Biochemist: The target is Suppressor of fused protein (SUFU): MTAPTPHDLARTILAQPPYGRPTYRALTAEDGPPAPGFMITAATPTTSDPQLVAAVPGIRWLVAFMNYTARDISGLTGDLTGSEVAVLPGAVFGAVGSFRPEGAPFDVLVAAEMVREPMPDPVWPADNAGMERMVLEALFAPSLPSTEDPAKYTGPFAWETPQG

The starting minibinder is: GPKYYSPHEYDLGPIAVMMYIPDDEDDNEDAPAKVFVFGDEEKGLTVTKRQAKKLNRKLKKALADGDTEKAQKIVRDFVAAN

The predicted pose of the binder on its target:
């Protein structure tokens, strides 16, 4: 078997460790923001490195996903500096808030996954202001430049509202 | 706003399943739920909460019994019916 089937890809992602940390995706003005409540409908690439996507030309929104069920697939690329985290279909997010970092051409849209039974040891705070502070601090943290191409983490993603 | 939900994810070998089952306070068993099935094809099914909860219960029981082949059949029958 030389090409993966849909189940082979899904199995590979599900075998990876859960990633209960913020991840990020850049959207341009033409992409438009997601609704305040949205469900992911296809596996969605996001990056653990907000600085990678903050520099994307034409960025209007930086979506911060506060995850419980996402999977850290950075080990699958063979890149020592890889940052890819897959957000799974069926994951539901609710808006926490938005803010504009000082001097930035974009708004940050913070969305938290709406899991009833939170995974143990999330590393992000439960309160809205704490979540926004964590994202802001990550945006300005000293970091080494990434060589990763941000294109994978840029642009619209497949979502719908969770009510039919 | 969106409702809280319980995530359910299953790796059944040739099939993987991911579900959105909403938690609602009014016990509306006819509320829409989503079942994503990854087999030879990728399918996203809109079903009732009742149907998704039943599927989830059957899968958990089959896997607790160690019977992955039964779990696969349960999913295939579910897809065929919806």
């Amino acid at each position: 078997m030389t090409a993966p089937t849909p189940h082979d890809l899904a199995r590979t992602i599900l075998a990876q460790p859960p990633y209960g940390r913020p991840t990020y995706r850049a959207l341009t003005a033409e992409d438009g923001p997601p609704a305040p409540g949205f469900m992911i409908t296809a596996a969605t690439p996001t990056t653990s490195d907000p600085q990678l996507v903050a520099a994307v030309p034409g960025i209007r929104w930086l979506v911060a996903f506060m995850n419980y069920t996402a999977r850290d697939i950075s080990g699958l690329t063979g890149d020592l500096t890889g940052s890819e985290v897959a957000v799974l279909p069926g994951a539901v997010f609710g808006a926490v808030g938005s803010f504009r970092p000082e001097g930035a051409p974009f708004d940050v849209l913070v969305a938290a996954e709406m899991v009833r039974e939170p995974m143990p040891d999330p590393v992000w705070p439960a309160d809205n202001a704490g979540m926004e502070r964590m994202v802001l601090e990550a945006l300005f943290a000293p970091s080494l430049p990434s060589t990763e191409d941000p294109a994978k983490y840029t642009g619209p993603f497949a979502w719908e509202t969770p009510q039919g | 706003g969106p409702k809280y939900y319980s995530p359910h994810e299953y790796d059944l070998g040739p099939i993987a399943v991911m579900m959105y089952i909403p938690d609602d306070e009014d016990d509306n068993e006819d509320a829409p739920a989503k079942v994503f099935v990854f087999g030879d094809e990728e399918k996203g099914l809109t079903v009732t909460k009742r149907q998704a909860k039943k599927l989830n219960r059957k899968l958990k029981k089959a896997l607790a019994d160690g019977d992955t082949e039964k779990a696969q059949k349960i999913v295939r029958d579910f897809v065929a019916a919806n």

Structural biologist: All structures and binding changes here are a model's predictions for each variant, not measurements.

Biochemist: What does Y4N/Y20I do to the starting design?

Structural biologist: Predicted affinity is much lower. In the starting design, our baseline, Tyr4 on the binder's first strand lies against target Met114 and Arg116, while Tyr20 on the second meets target Met39, Val92 and Pro162. The mutant has no reliable placement, and either mutation could be responsible.

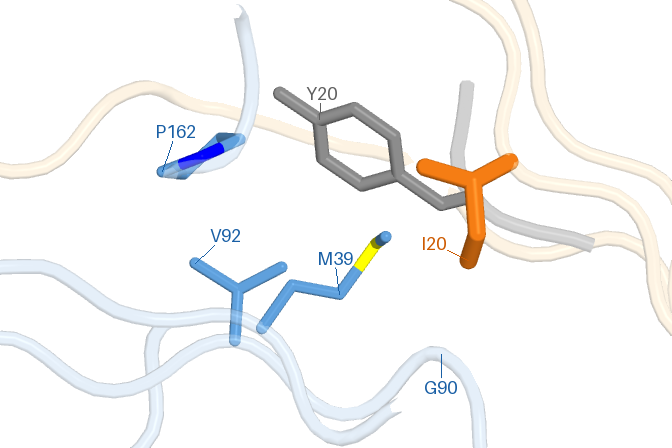
Y20I near target Met39, Val92 and Pro162, with the old side chain gray, the new one orange and target residues blue. Only one of the repeated predictions is pictured each time, with dashes for its possible hydrogen bonds; the text counts only contacts that most of the models share.

Biochemist: And D23N, on the second strand?

Structural biologist: It is expected to be a much weaker binder. Binder Asp23 forms a salt bridge with target Arg116. Asparagine removes the charge without offering more surface for packing, which may explain the drop, though its placement is too uncertain to confirm that.

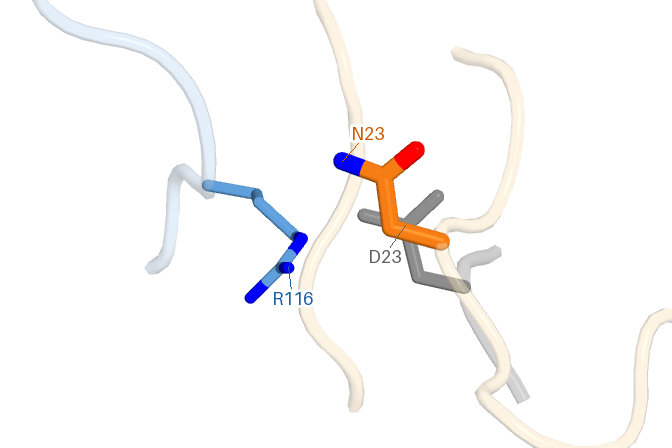
D23N beside target Arg116.

Biochemist: How does P2R/M18H fare?

Structural biologist: Its predicted affinity is lower. Pro2, in a binder loop, rests on target Gly37, Gly94 and Met114, and Met18, on the second strand, covers target Leu14, Leu88 and Pro89. More polar side chains may suit these nonpolar surfaces poorly, but there is no trustworthy complex to inspect.

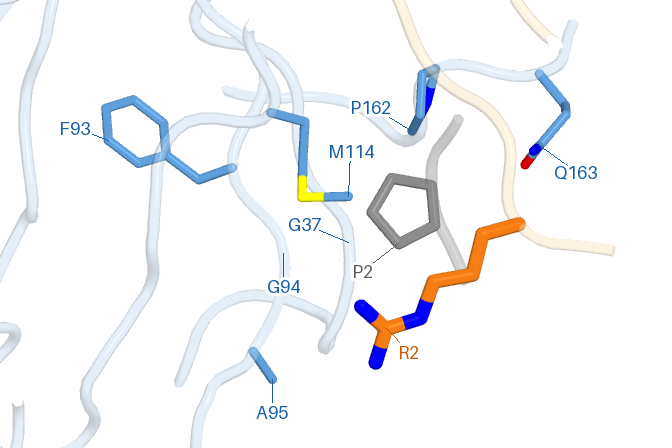
P2R overlaid on the baseline pose, near target Gly37, Gly94 and Met114.

Biochemist: What about E41Q/E42A?

Structural biologist: Predicted affinity falls sharply. These binder glutamates, where a loop leads into the fourth strand, only graze target Pro6. The mutant cannot be placed with confidence, and such slight contacts don't explain so large a loss.

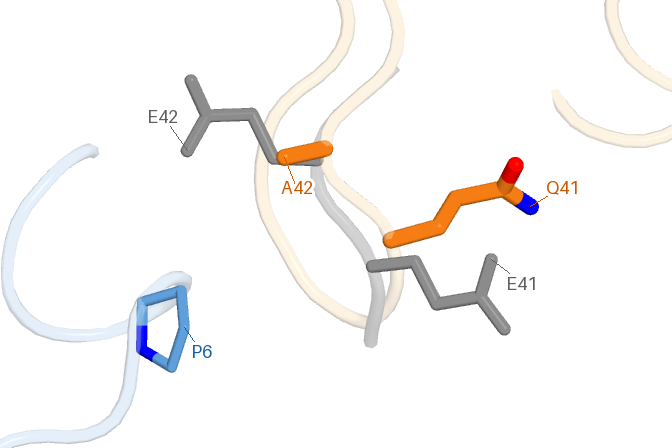
E41Q/E42A near target Pro6.

Biochemist: What happens with P7F/E41Q?

Structural biologist: This mutant is expected to bind more weakly. Pro7, on the binder's first strand, nestles against target Thr69 and Val115, while binder Glu41 hardly reaches the target. Phenylalanine might be too bulky there, but the new arrangement is uncertain and neither mutation is isolated.

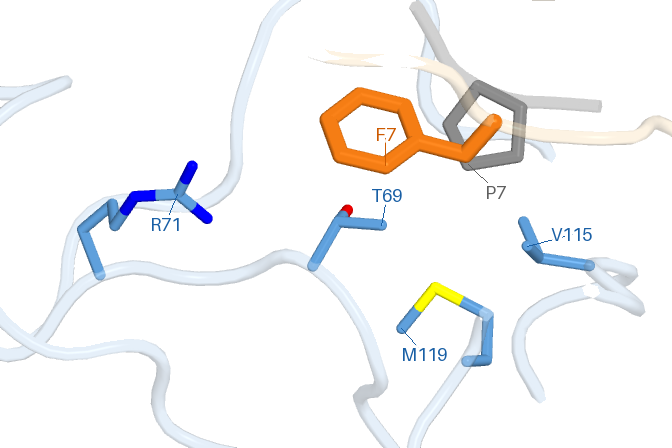
P7F near target Thr69, Arg71 and Val115.

Biochemist: And D11Q, on the first strand?

Structural biologist: Predicted affinity is lower than the baseline's. Binder Asp11 lies against target Arg11 and forms a salt bridge with it. Neutral glutamine cannot keep that charge pairing, and without a dependable pose I can't tell what it does instead.

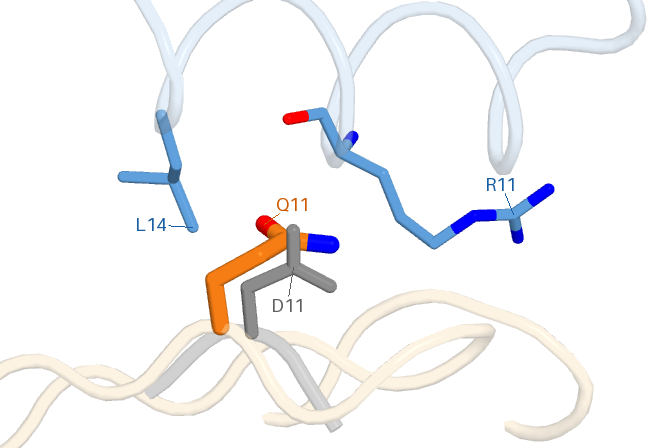
D11Q beside target Arg11 and Leu14.

Biochemist: How does Y20K/E41L compare?

Structural biologist: A much weaker binder is expected, with no well-defined position on the target. Binder Tyr20 gives up the ring that meets target Met39, Val92 and Pro162. A charge beside those nonpolar groups could be costly, although the loop leucine may contribute too.

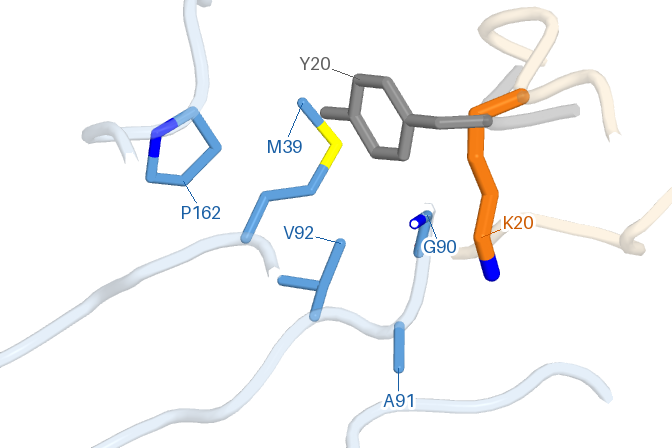
Y20K near target Met39, Val92 and Pro162.

Biochemist: What about E9Y, on the first strand?

Structural biologist: Predicted affinity is much higher, and this becomes the baseline. Binder Glu9 touches target Leu14 and forms a salt bridge with Arg71. Tyrosine gives up that bridge but packs against target Leu14, Thr69 and Leu88, with a hydrogen bond to Thr69. A ring with a polar tip probably suits this largely nonpolar patch better.

Elsewhere, binder Met18 gains target Ala10, binder Tyr20 gains target Ala91, and binder Asp24 pairs with target Arg116. Binder Tyr5 lets go of target Ala91 and Glu113.

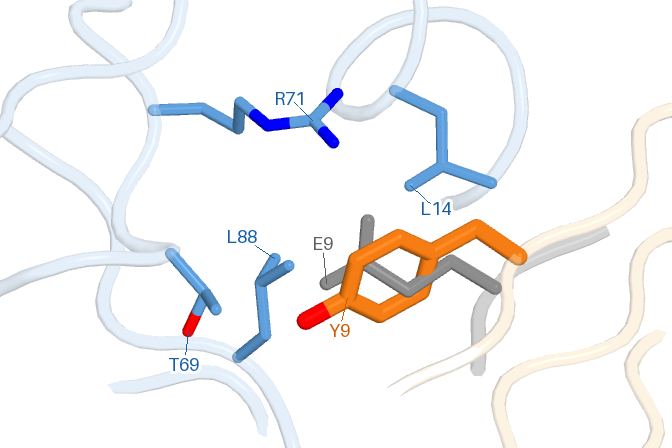
E9Y among target Leu14, Thr69, Arg71 and Leu88.

Biochemist: What does Y20Q/F36N do on that baseline?

Structural biologist: It lowers predicted affinity greatly. Binder Tyr20 now hydrogen-bonds to target Thr69 and lies over Gly90 and Ala91, while Phe36, on the binder's third strand, covers target Pro89 and Gly90. Removing both rings plausibly strips away packing, but the mutant's pose is unreliable and I can't divide the blame.

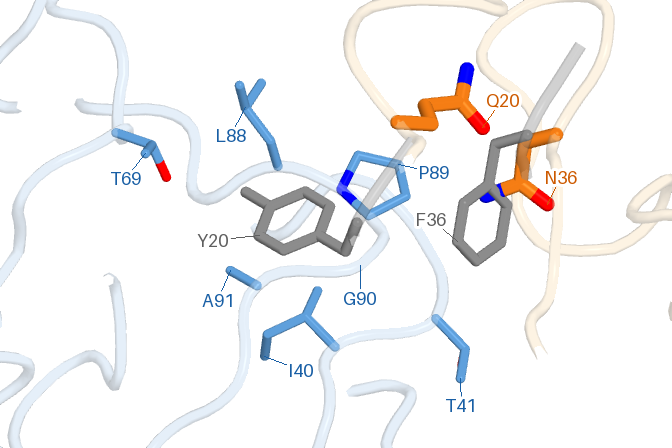
Y20Q/F36N overlaid on the baseline pose, near target Thr69, Pro89, Gly90 and Ala91.

Biochemist: And D11G?

Structural biologist: That is expected to be a far weaker binder. Binder residue 11 loses its packing and salt bridge with target Arg11. The binder adopts a different pose, where the glycine merely brushes target Gln51 and the stretch from Leu139 to Ser143. Glycine offers no side chain to pack and may also loosen the strand.

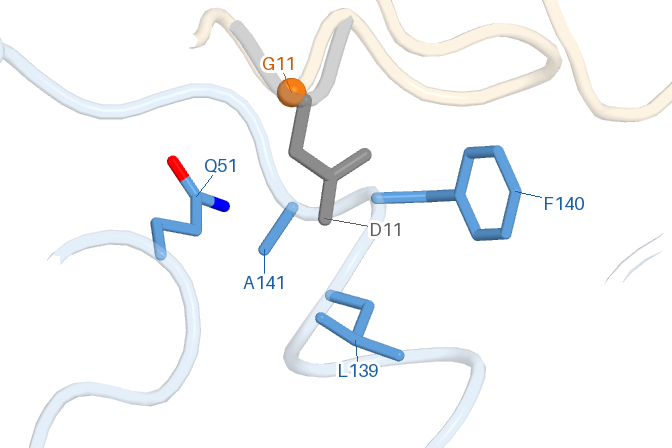
D11G with the baseline binder overlaid on the new pose, near target Gln51, Leu139, Phe140 and Ala141.

Biochemist: How does D11E/G39D fare?

Structural biologist: Predicted affinity is higher, so both mutations join the baseline. Binder Glu11 still lies against target Arg11, but trades the salt bridge for a hydrogen bond to target His7, perhaps through its longer reach. In the binder's loop, Asp39 keeps glycine's backbone hydrogen bond to that histidine.

Binder Asp23 also gains a salt bridge with target Arg116, while binder Pro2 and Tyr4 leave target Met114. Neither mutation can take the credit alone.

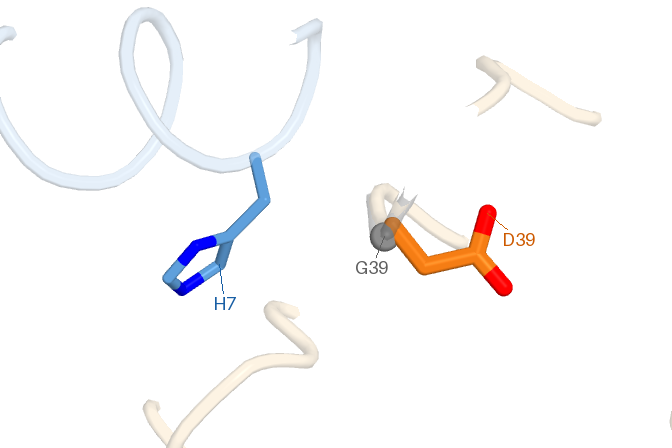
G39D beside target His7.

Biochemist: What happens with Y9M/D39Q?

Structural biologist: The mutant is expected to be a weaker binder. Binder Met9 meets target Leu14, Thr69 and Leu88 as tyrosine does, binder Gln39 keeps the backbone bond to target His7, and binder Tyr4 regains target Met114. The contacts don't explain the loss, though a rigid ring might fill the patch better than a flexible chain.

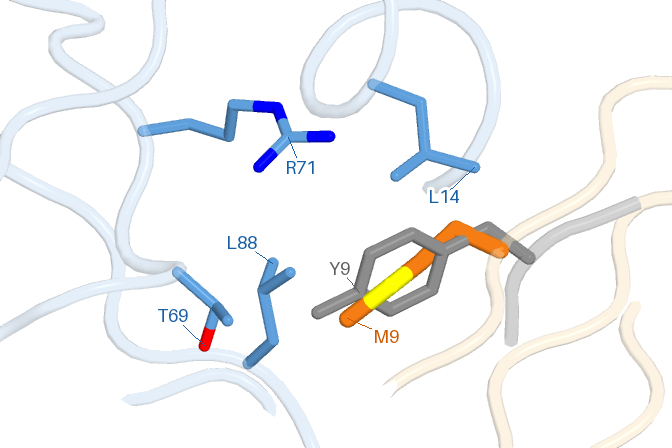
Y9M among target Leu14, Thr69, Arg71 and Leu88.

Biochemist: What about the loop mutation D40I?

Structural biologist: Predicted affinity is far lower. Binder Asp40 only skims target Thr5 and Pro6, and the mutant has no convincing placement, so contacts say little. Aspartate often suits tight turns, and branched isoleucine may distort this loop.

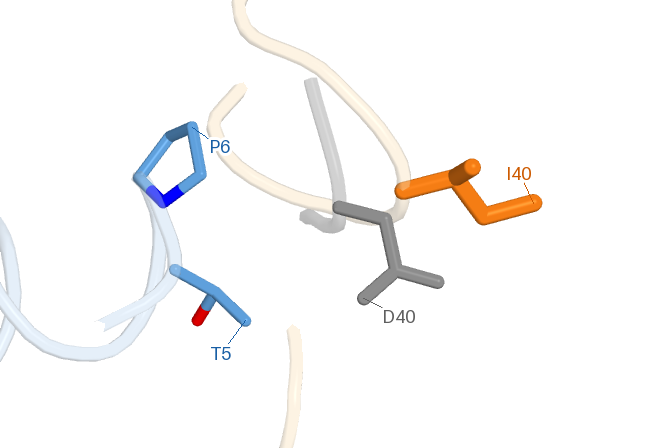
D40I overlaid on the baseline pose, near target Thr5 and Pro6.

Biochemist: And Y20N/D23Y?

Structural biologist: This is expected to be a stronger binder, and both mutations carry forward. Binder Tyr20 contacts target Thr69, Gly90 and Ala91, hydrogen-bonding to Thr69. The smaller asparagine keeps only Gly90 and hydrogen-bonds to its backbone.

Binder Tyr23 loses aspartate's salt bridge and backbone hydrogen bond with target Arg116 but still lies against it, as aromatic rings often do with arginine. Binder Tyr4 gains target Val115, and binder Tyr5 gains target Met114. The benefit could come from either mutation or their combination.

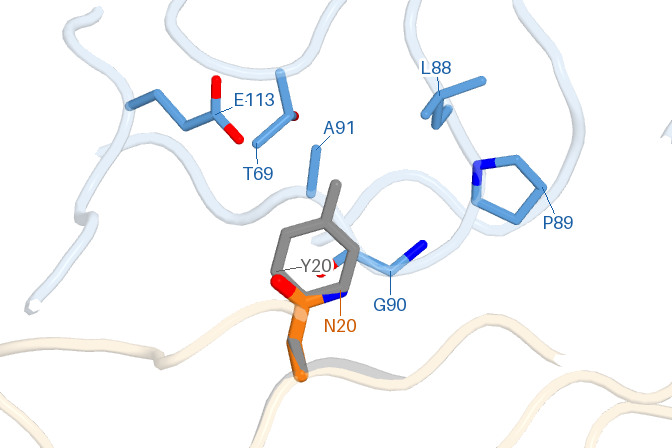
Y20N near target Thr69, Gly90 and Ala91.

Biochemist: How does Y5M/M18K compare with that baseline?

Structural biologist: Its predicted affinity is much lower. Tyr5, on the binder's first strand, rests on target Val92 and Met114 and pairs its backbone with Met114 and Arg116. Binder Met18 covers target Ala10, Leu14, Leu88 and Pro89. Burying lysine there is probably costly, but losing the ring may matter too, and the mutant's pose is unresolved.

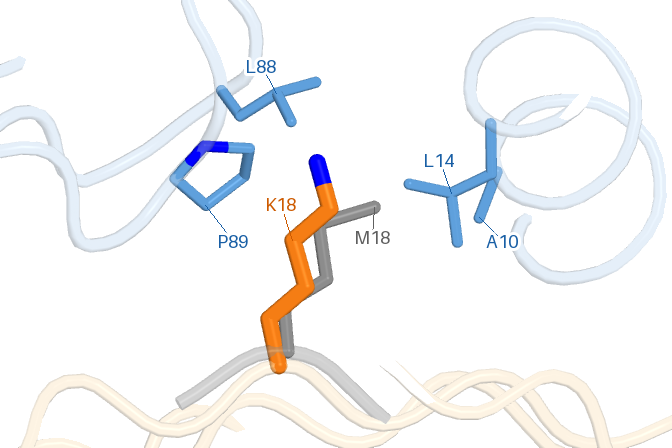
M18K overlaid on the baseline pose, among target Ala10, Leu14, Leu88 and Pro89.

Biochemist: What does E11L do?

Structural biologist: Predicted affinity is about the same, so the baseline keeps Glu11. Both side chains lie against target Arg11 and Leu14, although in the mutant binder Tyr9 loses its hydrogen bond to target Thr69. In this baseline, packing at position 11 seems to matter more than charge.

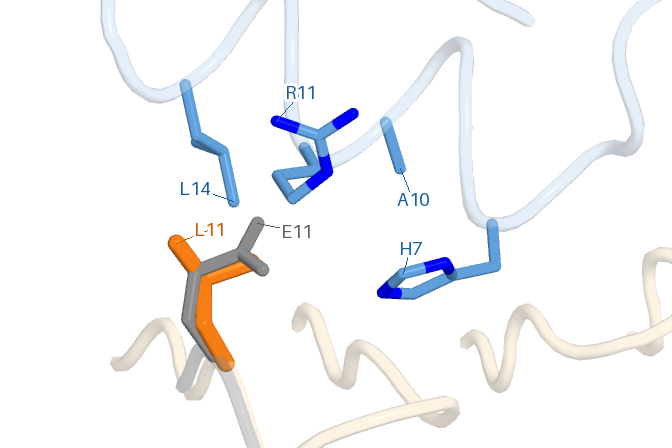
E11L beside target Arg11 and Leu14.

Biochemist: What about M18I/Y23Q?

Structural biologist: Weaker binding is predicted. Binder Ile18 keeps target Leu14 and Pro89 but loses Ala10 and Leu88, while binder Gln23 still touches target Arg116. Binder Pro7 loses its packing on target Thr69, and binder Tyr9 its hydrogen bond to it. Isoleucine may lack methionine's reach, though the loss of the Tyr23 ring could also count.

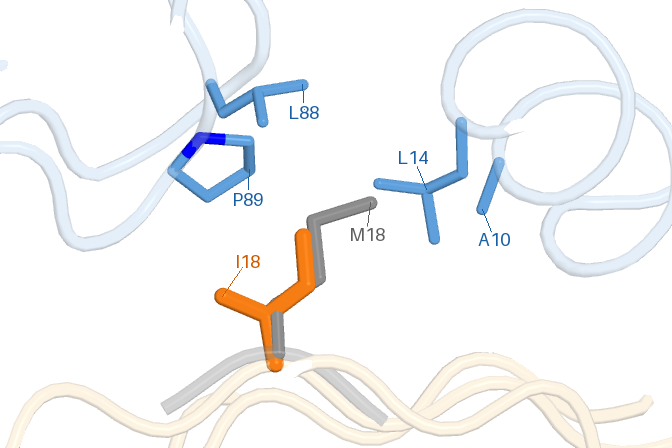
M18I among target Ala10, Leu14, Leu88 and Pro89.

Biochemist: And E42N, on the fourth strand?

Structural biologist: Predicted affinity drops steeply. Binder Glu42 now rests against target Pro6, which the shorter asparagine scarcely reaches, and binder Gly13 loses its backbone hydrogen bond to target His7. The longer side chain may help seat the binder on this helix, though the contact changes are small for such a loss.

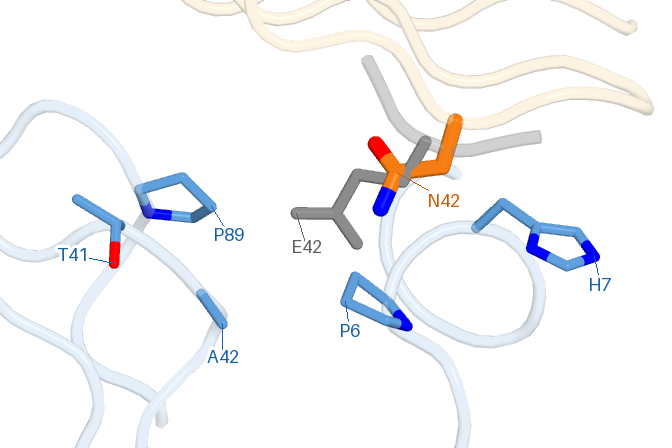
E42N near target Pro6 and His7.

Biochemist: Which design comes out best overall?

Structural biologist: The one carrying E9Y/D11E/Y20N/D23Y/G39D, with a confidently modelled interface and much higher predicted affinity than the start. Its sequence is: GPKYYSPHYYELGPIAVMMNIPYDEDDNEDAPAKVFVFDDEEKGLTVTKRQAKKLNRKLKKALADGDTEKAQKIVRDFVAAN

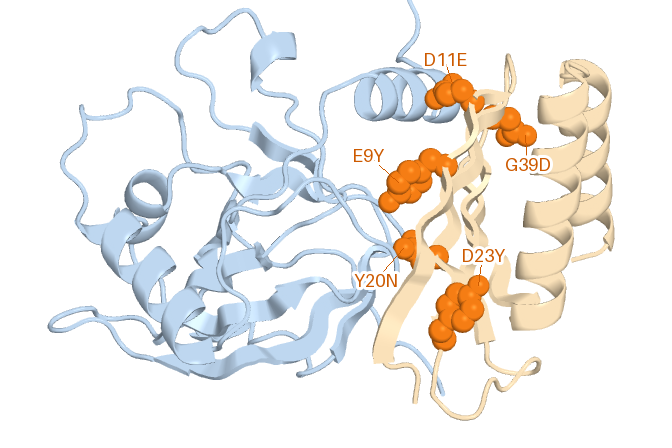
The final complex, with the target pale blue, the binder pale orange and side chains that differ from the start as orange spheres.

Biochemist: So what does this target want from a binder?

Structural biologist: The predictions favor nonpolar cover over target Ala10, Leu14, Leu88 and Pro89. The clearest gain is tyrosine at binder position 9, which also hydrogen-bonds to target Thr69. Long, unbranched Met18 and aromatic Phe36 and Phe38 complete that binder surface, although the first two change only in paired mutations and Phe38 is never varied.

On one side, the favored binder pairs the backbone of Tyr5 with target Met114 and Arg116, with binder Tyr4 and Pro7 packing nearby. Binder Asn20 and Tyr23 are favored together, a small amide at the backbone of target Gly90 and a ring against target Arg116. On the other side, the backbones of binder Gly13 and Asp39 hold target His7, binder Glu42 meets target Pro6, and binder position 11 accepts glutamate or leucine.

The predictions argue against glycine at binder position 11, isoleucine at 40 and asparagine at 23 or 42, and, less directly, against polar or branched residues at 18. They also suggest judging each salt bridge in context, since several give way in improved designs, and treating the rim with care, since even a residue that hardly meets the target can be costly to change.